Client: The target is a toxin from Propionibacteriales, possibly just one domain of it: MFGSGVDPAGPTSYLGLVTEDPIVAPSALKHGLDEPEILHAYRNPVRIWHLGDGFTMIVGPNQSAIFLEIGYVDGDHVHVIVHAMRAREKFLR

The starting nanobody, numbered sequentially along the chain, is: QVQLVESGGGLVQAGGSLRLACIASGRSISSYNMAWFRQAPGKEREFVAAILASDGSPYYGESVKGRFTISRDNAKNTVYLQMNRLKPEDTAVYFCAAIEPPYSPGVPRSELGFWGQGTQVTVSS

This is the structural model for those sequences.
């Protein structure tokens, strides 16, 4: 299944429009989270902050319903996840 | 765009129940993660519950787990929050929110999501 169809600025590839796998940088692994739980949270945000200079912070759950904070920057065609850890209590405001 | 309108708030005694509804217009909510937040006077806004678009999985804040239930009805473009065993500490304005999944880089940035105006819930002792 596809996502929301074609955005005005998005790529024209039908199968590539919904999601492309982000790159998980080594810095995102420093707090001991594994890549599948980071990606689950990335794909399922419940809060988003655009913090400037292309940096975005989100909060979303892993598969065990533990909230993670995920920070990413824009790459050429994919996001690069540079920060991931269990969400601190202040994140869901 | 998407407009969200909450309803179902009011006064209720401690131990009672309320059901909030968040009715969306403008777009289908089927592709959005939907959430409830609340804010009591003098406090920061607090996460209450969310329900994912991808698989319908619900998630709850620790203070409401076991007492509140989030559900969605995509056919009615509505999200519900069933609140049971209410406590005075649940007194707050409750806000509904719709959150888009991430898009690829190069998509114009938009708002953080869409929020309703809120509905007041007051729980008396």
């Amino acid at each position: 299944m596809f996502g929301s169809g074609v955005d005005p600025a998005g790529p024209t590839s039908y199968l590539g429009l919904v999601t492309e796998d982000p790159i998980v940088a080594p810095s995102a692994l420093k707090h001991g989270l594994d890549e599948p739980e980071i990606l689950h949270a990335y794909r399922n945000p419940v809060r988003i902050w655009h913090l400037g200079d292309g940096f975005t912070m989100i909060v979303g759950p892993n598969q065990s319903a533990i909230f993670l904070e995920i920070g990413y920057v824009d790459g050429d065609h994919v996001h690069v996840i540079v920060h991931a850890m269990r969400a601190r209590e202040k994140f869901l405001r | 765009q998407v407009q969200l309108v909450e309803s179902g708030g009011g006064l209720v005694q401690a131990g009672g129940s309320l059901r909030l509804a968040c009715i969306a217009s403008g777009r289908s909510i089927s592709s959005y993660n939907m959430a409830w937040f609340r804010q009591a006077p003098g406090k920061e806004r607090e996460f209450v519950a969310a329900i994912l678009a991808s698989d319908g999985s619900p998630y709850y804040g620790e203070s409401v787990k076991g007492r509140f239930t989030i559900s969605r009805d995509n056919a009615k473009n509505t999200v519900y929050l069933q609140m049971n065993r209410l406590k005075p500490e649940d007194t707050a304005v409750y806000f509904c929110a719709a959150i888009e999944p991430p898009y690829s880089p190069g998509v114009p940035r938009s708002e953080l999501g869409f929020w309703g105006q809120g509905t007041q819930v007051t729980v008396s002792s």

Consultant: All structures and binding outcomes here are computational predictions, and none is measured in an assay.

Client: What does P108Y/S110W/L112D do to the nanobody?

Consultant: It scores below the starting sequence. These edits bring two aromatics and an acid into CDR3, but neither version has a reliable pose, so contacts cannot explain the drop.

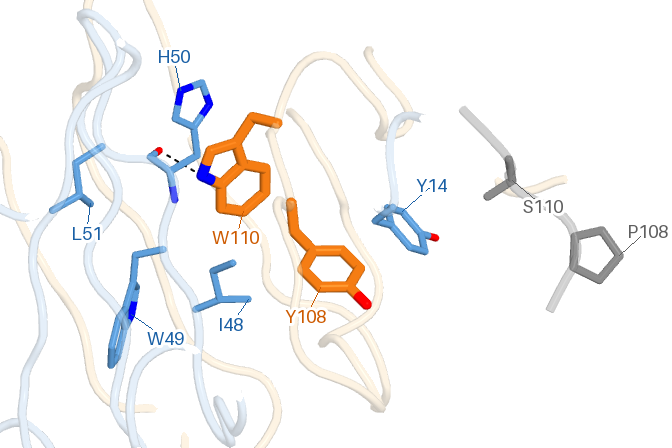
P108Y/S110W near target I48, W49 and H50, with the old binder laid onto the new pose; old side chains are gray, new ones orange and target residues blue. Throughout, dashed lines are the polar contacts of just the one model drawn; the description keeps to bonds found in a majority of the models.

Client: And S54Q/I99L/P105H?

Consultant: This mutant ranks lower. Lengthening a CDR2 side chain and altering two in CDR3 leaves the placement uncertain, with no contacts to interpret. The start remains the parent sequence.

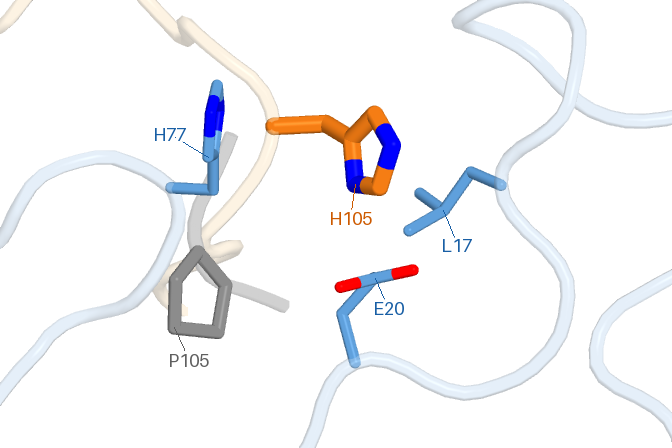
P105H near target L17, E20 and H77, with the old binder laid onto the new pose.

Client: What about E100A/Y103P/P105V/V107Y, all in CDR3?

Consultant: Predicted affinity increases greatly, and this becomes the parent sequence. A well-defined pose appears, with binder V105 nestled against target D74, H77, V78 and H79. The other contacts are light: A100 grazes target P45, P103 brushes target V18, Y42 and H79, and Y107 just reaches target L15. Moving a proline may reshape the loop so that valine can pack, but the four edits share the credit.

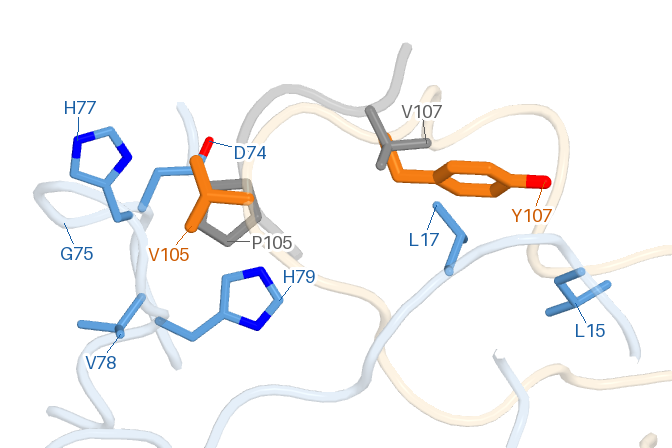
P105V/V107Y with target L15, D74, H77, V78 and H79.

Client: How does R27N/L52P/V105R compare with that?

Consultant: It scores far below the parent sequence, and the pose becomes unreliable. Binder R27 only grazes target Y14, but L52 in CDR2 rests on target N44 and P61, and V105 fills the patch around target V78. Proline may distort CDR2, and a long, charged arginine may fit poorly in valine's place.

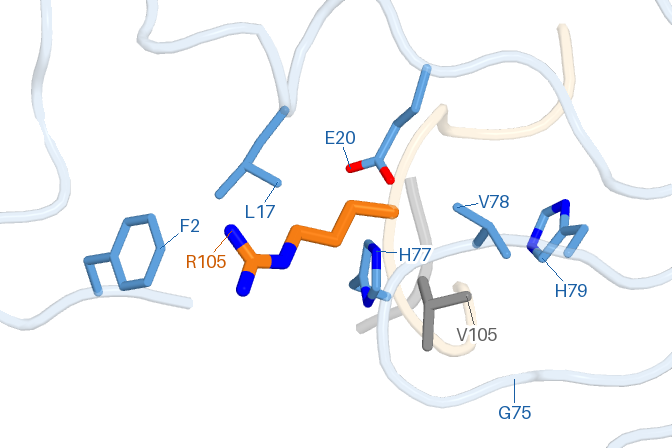
V105R with target E20, H77, V78 and H79.

Client: What happens with I29W/Y32I/Y59F/A100F?

Consultant: The set is predicted to be very harmful, leaving no dependable pose. In the parent sequence, I29 and Y32 of CDR1 make no lasting target contact, Y59 of CDR2 lies on target P61, A65 and F67, and A100 skims target P45. Phenylalanine keeps the ring at 59, so added bulk at 29 or 100 could as easily be responsible.

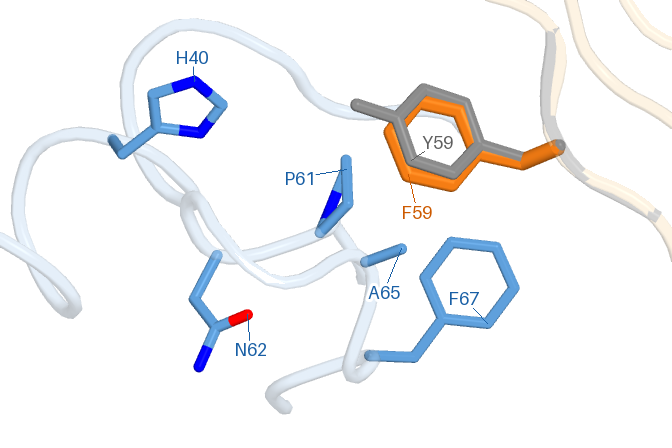
Y59F near target P61, A65 and F67, with the mutant laid onto the earlier pose.

Client: And S31N/P101A/R109P?

Consultant: It ranks much lower and has no settled placement. Binder S31 has no regular partner and P101 only brushes target R43 and P45, whereas R109 in CDR3 leans on target G54 and forms a salt bridge with target D74. Proline cannot supply that charge, a plausible cost, though relocating a proline could also bend the loop.

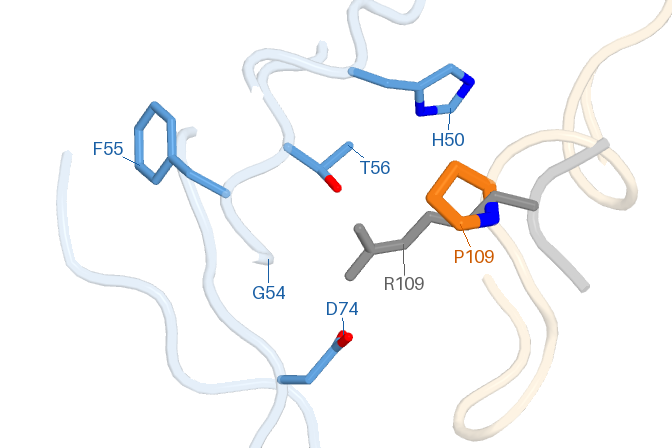
R109P with target H50, G54, T56 and D74.

Client: What comes of S28Y/V105I/Y107K/R109N?

Consultant: The mutant is inferior by the score. It docks in a shifted pose, where I105 keeps only target H77 from valine's patch and K107 loses the light touch on target L15. N109 gives up the bridge to target D74, instead packing on target H50 and hydrogen bonding to it through backbone. Binder P103 settles onto target H79, and position 28 still has no stable contact. The gains apparently fail to cover the losses.

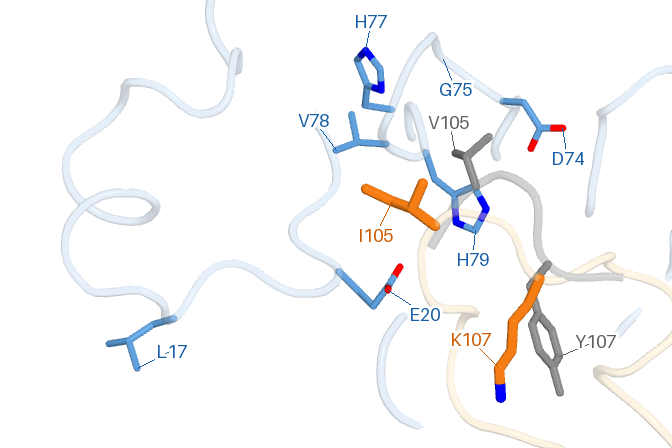
V105I/Y107K with target L17, D74, H77, V78 and H79.

Client: How about R27M/Y32I/I99V/P101M?

Consultant: Predicted affinity decreases sharply, and no clear pose survives. Binder I99 in CDR3 sits against target P45, V46 and I48, a hydrophobic stretch that the shorter valine may cover less well. The other three positions touch the target lightly at most, though they could matter for loop shape.

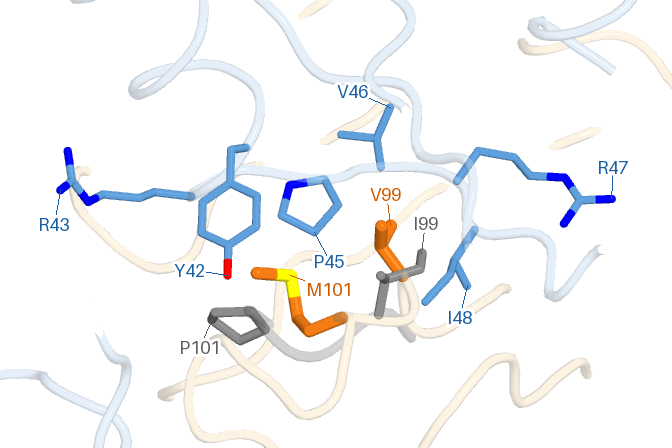
I99V/P101M near target R43, P45, V46 and I48, with the mutant laid onto the earlier pose.

Client: And R27T/Y107L/R109L?

Consultant: This one scores well below the parent sequence, with its placement in doubt. Binder R27 and Y107 have only glancing contacts, with target Y14 and L15 respectively. The likelier loss is R109, since leucine offers packing but no charge for target D74. The mutant does not isolate that effect.

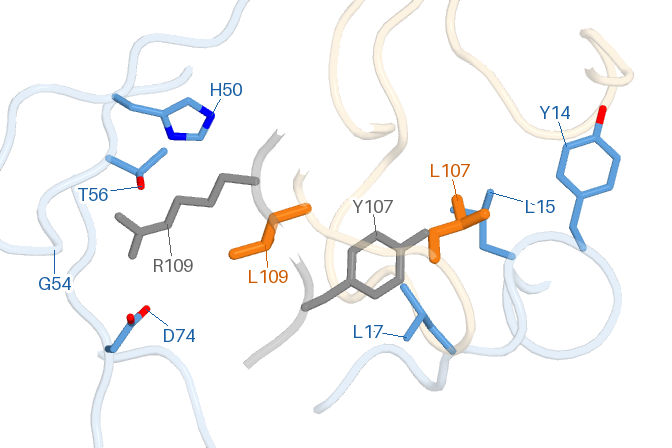
R109L/Y107L near target L15, G54 and D74, with the mutant laid onto the earlier pose.

Client: What does P102T do alone?

Consultant: It is predicted to be severely harmful. Binder P102 in CDR3 rests against target Y42 and P45, and with threonine the pose is no longer trustworthy. Proline probably both presents a nonpolar ring to those target rings and holds the backbone in shape.

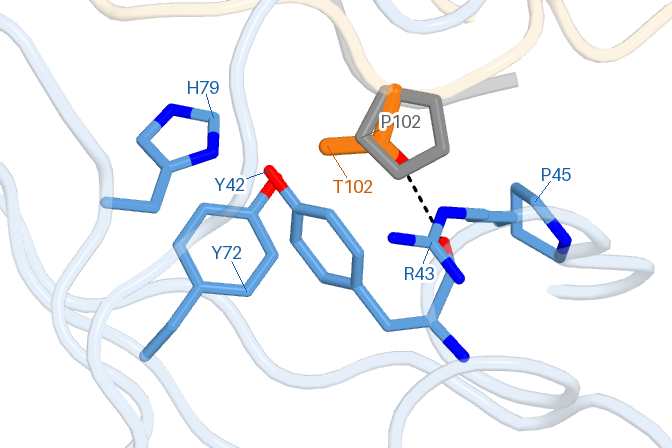
P102T with target Y42, R43 and P45.

Client: What about R27Q/N33T/P101E/S104N?

Consultant: It ranks far lower, without a credible pose. Binder N33 in CDR1 hydrogen bonds to the backbone of target P45, which the shorter threonine may not reach. R27 and P101 make only their faint contacts, and S104 merely grazes target E20 and H79. The bond is the clearest suspect among the four changes.

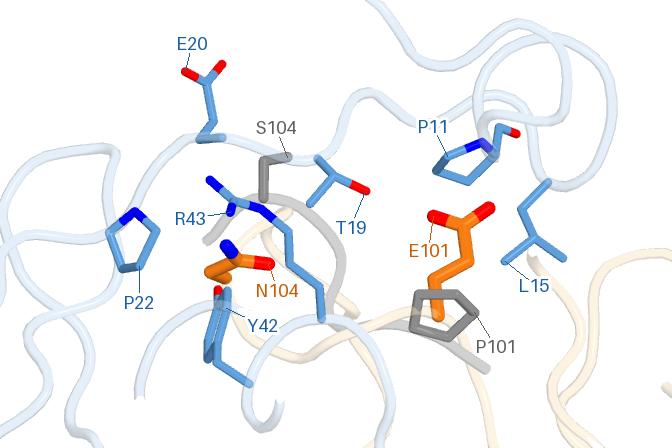
S104N/P101E near target E20, Y42 and R43, with the mutant laid onto the earlier pose.

Client: And V105A by itself?

Consultant: Predicted affinity decreases, and the pose turns uncertain. Alanine lacks the branches that valine lays against target D74, H77, V78 and H79, so it presumably leaves that patch underfilled.

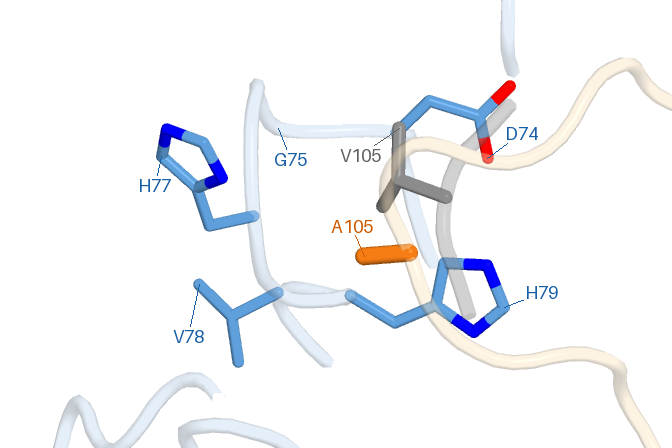
V105A with target D74, H77, V78 and H79.

Client: What if the edit is V105T?

Consultant: That is far inferior by the score, again with no firm pose. Threonine has nearly valine's shape but swaps a methyl for a hydroxyl. Together with the alanine result, this suggests the patch around target V78 needs nonpolar character as well as size.

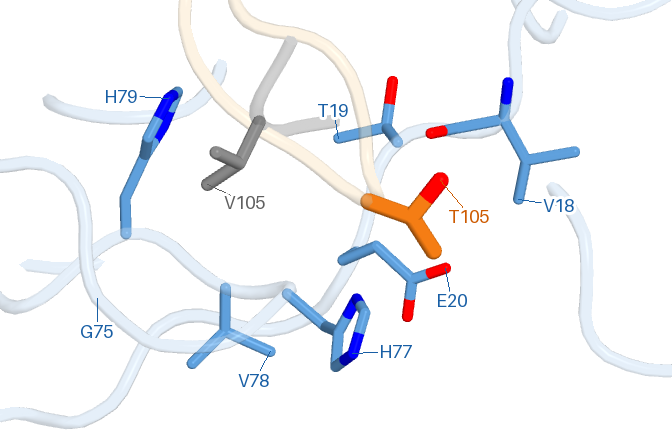
V105T near target H77, V78 and H79, with the mutant laid onto the earlier pose.

Client: How does S31H/L52Y/R109T fare?

Consultant: It scores much below the parent sequence, and its docking is unresolved. Tyrosine may be too large where binder L52 meets target N44 and P61, while T109 cannot form the salt bridge to target D74. Binder S31 has no consistent contact to lose. The blame cannot be divided.

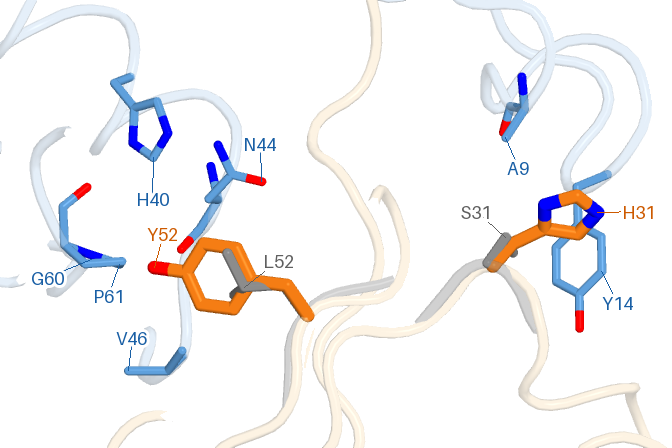
L52Y/S31H near target N44, V46 and P61, with the mutant laid onto the earlier pose.

Client: And S28K/Y32W/Y59L?

Consultant: These edits are predicted to be strongly harmful, and confidence in the pose goes. Of the three binder positions, only Y59 steadily touches the target, at P61, A65 and F67. Leucine may cover that surface less well than a flat ring, though the CDR1 edits could contribute.

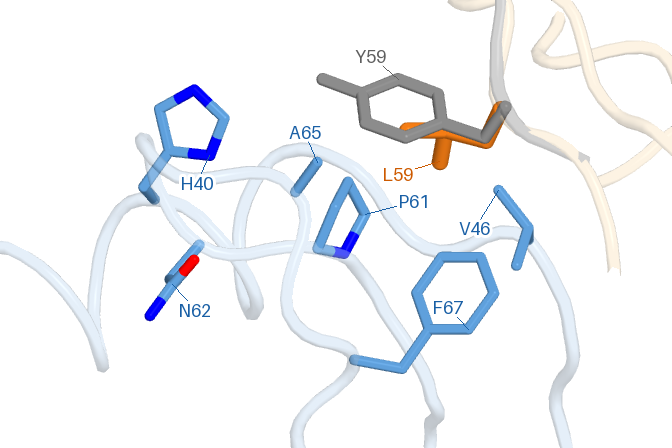
Y59L near target P61, A65 and F67, with the mutant laid onto the earlier pose.

Client: What about L52V alone?

Consultant: It probably ranks lower, though the result is uncertain. The pose shifts, and valine keeps leucine's contact with target N44 but not with target P61. It may be a little small for this spot.

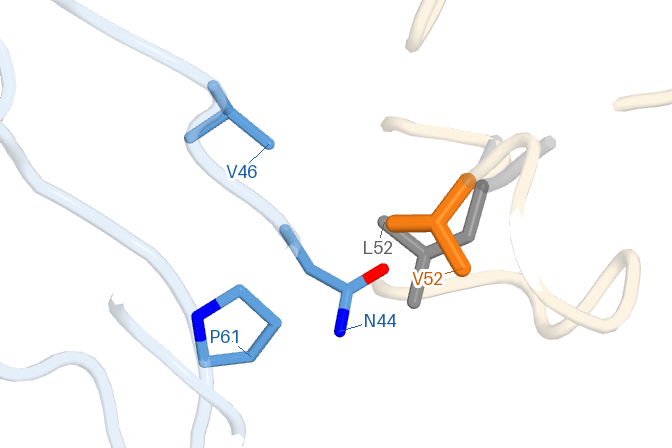
L52V with target N44, V46 and P61.

Client: And Y32F/L52I/S104I?

Consultant: This mutant scores above the parent sequence and replaces it. Binder I104 packs against target T19, where serine only skimmed target E20 and H79, so added nonpolar surface may help. F32 still has no lasting contact. Like valine, I52 keeps target N44 and loses target P61, so that loss is tolerable, at least here. No one edit can be credited.

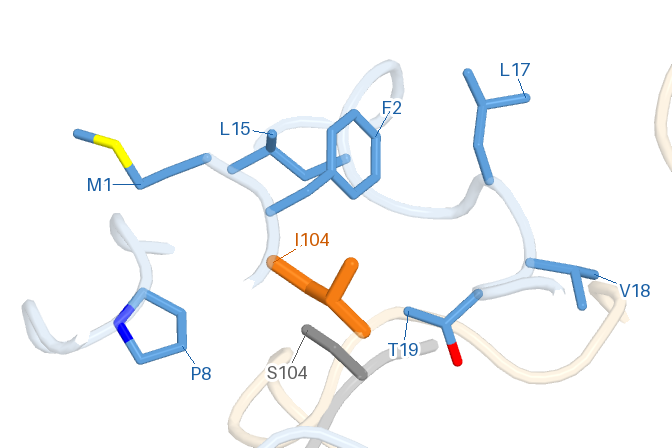
S104I with target L15, L17, V18 and T19.

Client: What does G113D do?

Consultant: Predicted affinity increases substantially, making this the new parent sequence. Glycine at this CDR3 position has no steady target contact, while aspartate hydrogen bonds to target H50. A carboxylate is a good partner for histidine, and replacing glycine may also steady the loop. Here the gain belongs to a single edit.

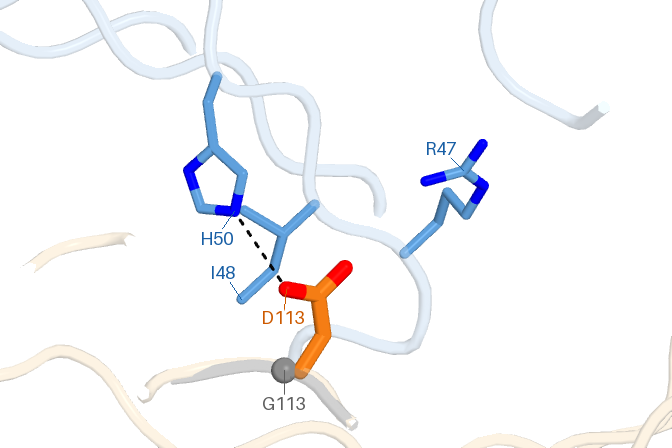
G113D with target R47, I48 and H50.

Client: How about N33M/A50G/P102G/R109S?

Consultant: It ranks far lower and loses the defined pose. In the parent sequence, N33 packs on target P45 and bonds to its backbone, A50 in CDR2 touches target V46, and P102 lies against target Y42, R43 and P45. R109 by now packs on target H50 and G54, hydrogen bonds to target T56 and the G54 backbone, and bridges to target D74. Methionine lacks asparagine's amide and the other replacements are smaller, so several anchors probably fail together.

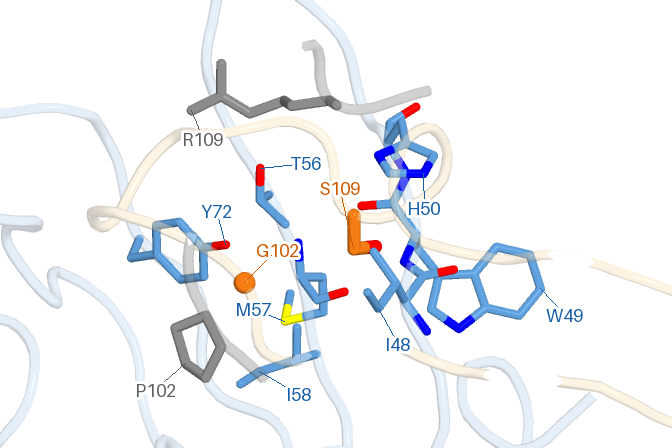
P102G/R109S near target H50, T56 and Y72, with the mutant laid onto the earlier pose.

Client: Which design is best overall?

Consultant: The one carrying Y32F/L52I/E100A/Y103P/S104I/P105V/V107Y/G113D. It scores far above the start and has a confidently modelled interface: QVQLVESGGGLVQAGGSLRLACIASGRSISSFNMAWFRQAPGKEREFVAAIIASDGSPYYGESVKGRFTISRDNAKNTVYLQMNRLKPEDTAVYFCAAIAPPPIVGYPRSELDFWGQGTQVTVSS

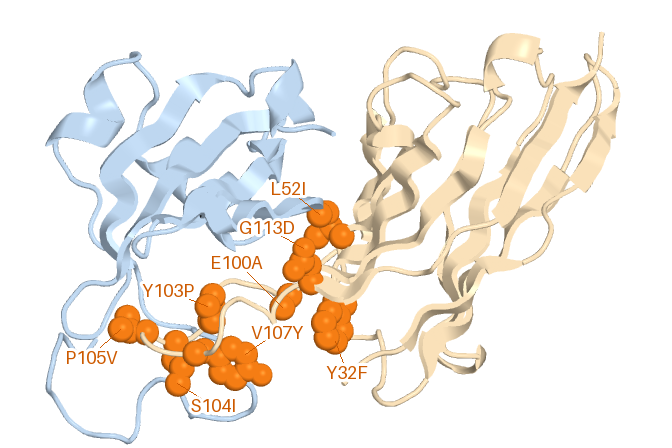
The whole final complex, with the target pale blue, the binder pale orange and side chains that differ from the start as orange spheres.

Client: So what does this target want from a binder?

Consultant: The predictions favor a CDR3 that combines close nonpolar packing with well-placed polar groups. Single edits give the firmest support to binder P102 against target Y42, R43 and P45, V105 against target D74, H77 and V78, and D113 bonding to target H50.

With less direct evidence, they favor arginine at binder 109 for target D74, isoleucine at 99 for target P45, V46 and I48, and asparagine at 33 for the target P45 backbone. Binder P103 packs and bonds at target H79. CDR2 offers a medium aliphatic side chain at 52 and a hydrogen-bonding S54 to target N44, and the Y59 ring to target P61, A65 and F67. The unedited framework contributes too: binder F37 and W115 rest on target R47, binder F47 on target F67, and binder E44 forms a salt bridge with target R93.

The predictions argue against threonine at binder 102 and against shrinking V105 or making it polar. Replacing R109, N33, I99 or Y59 also looks risky, although those positions change only alongside others.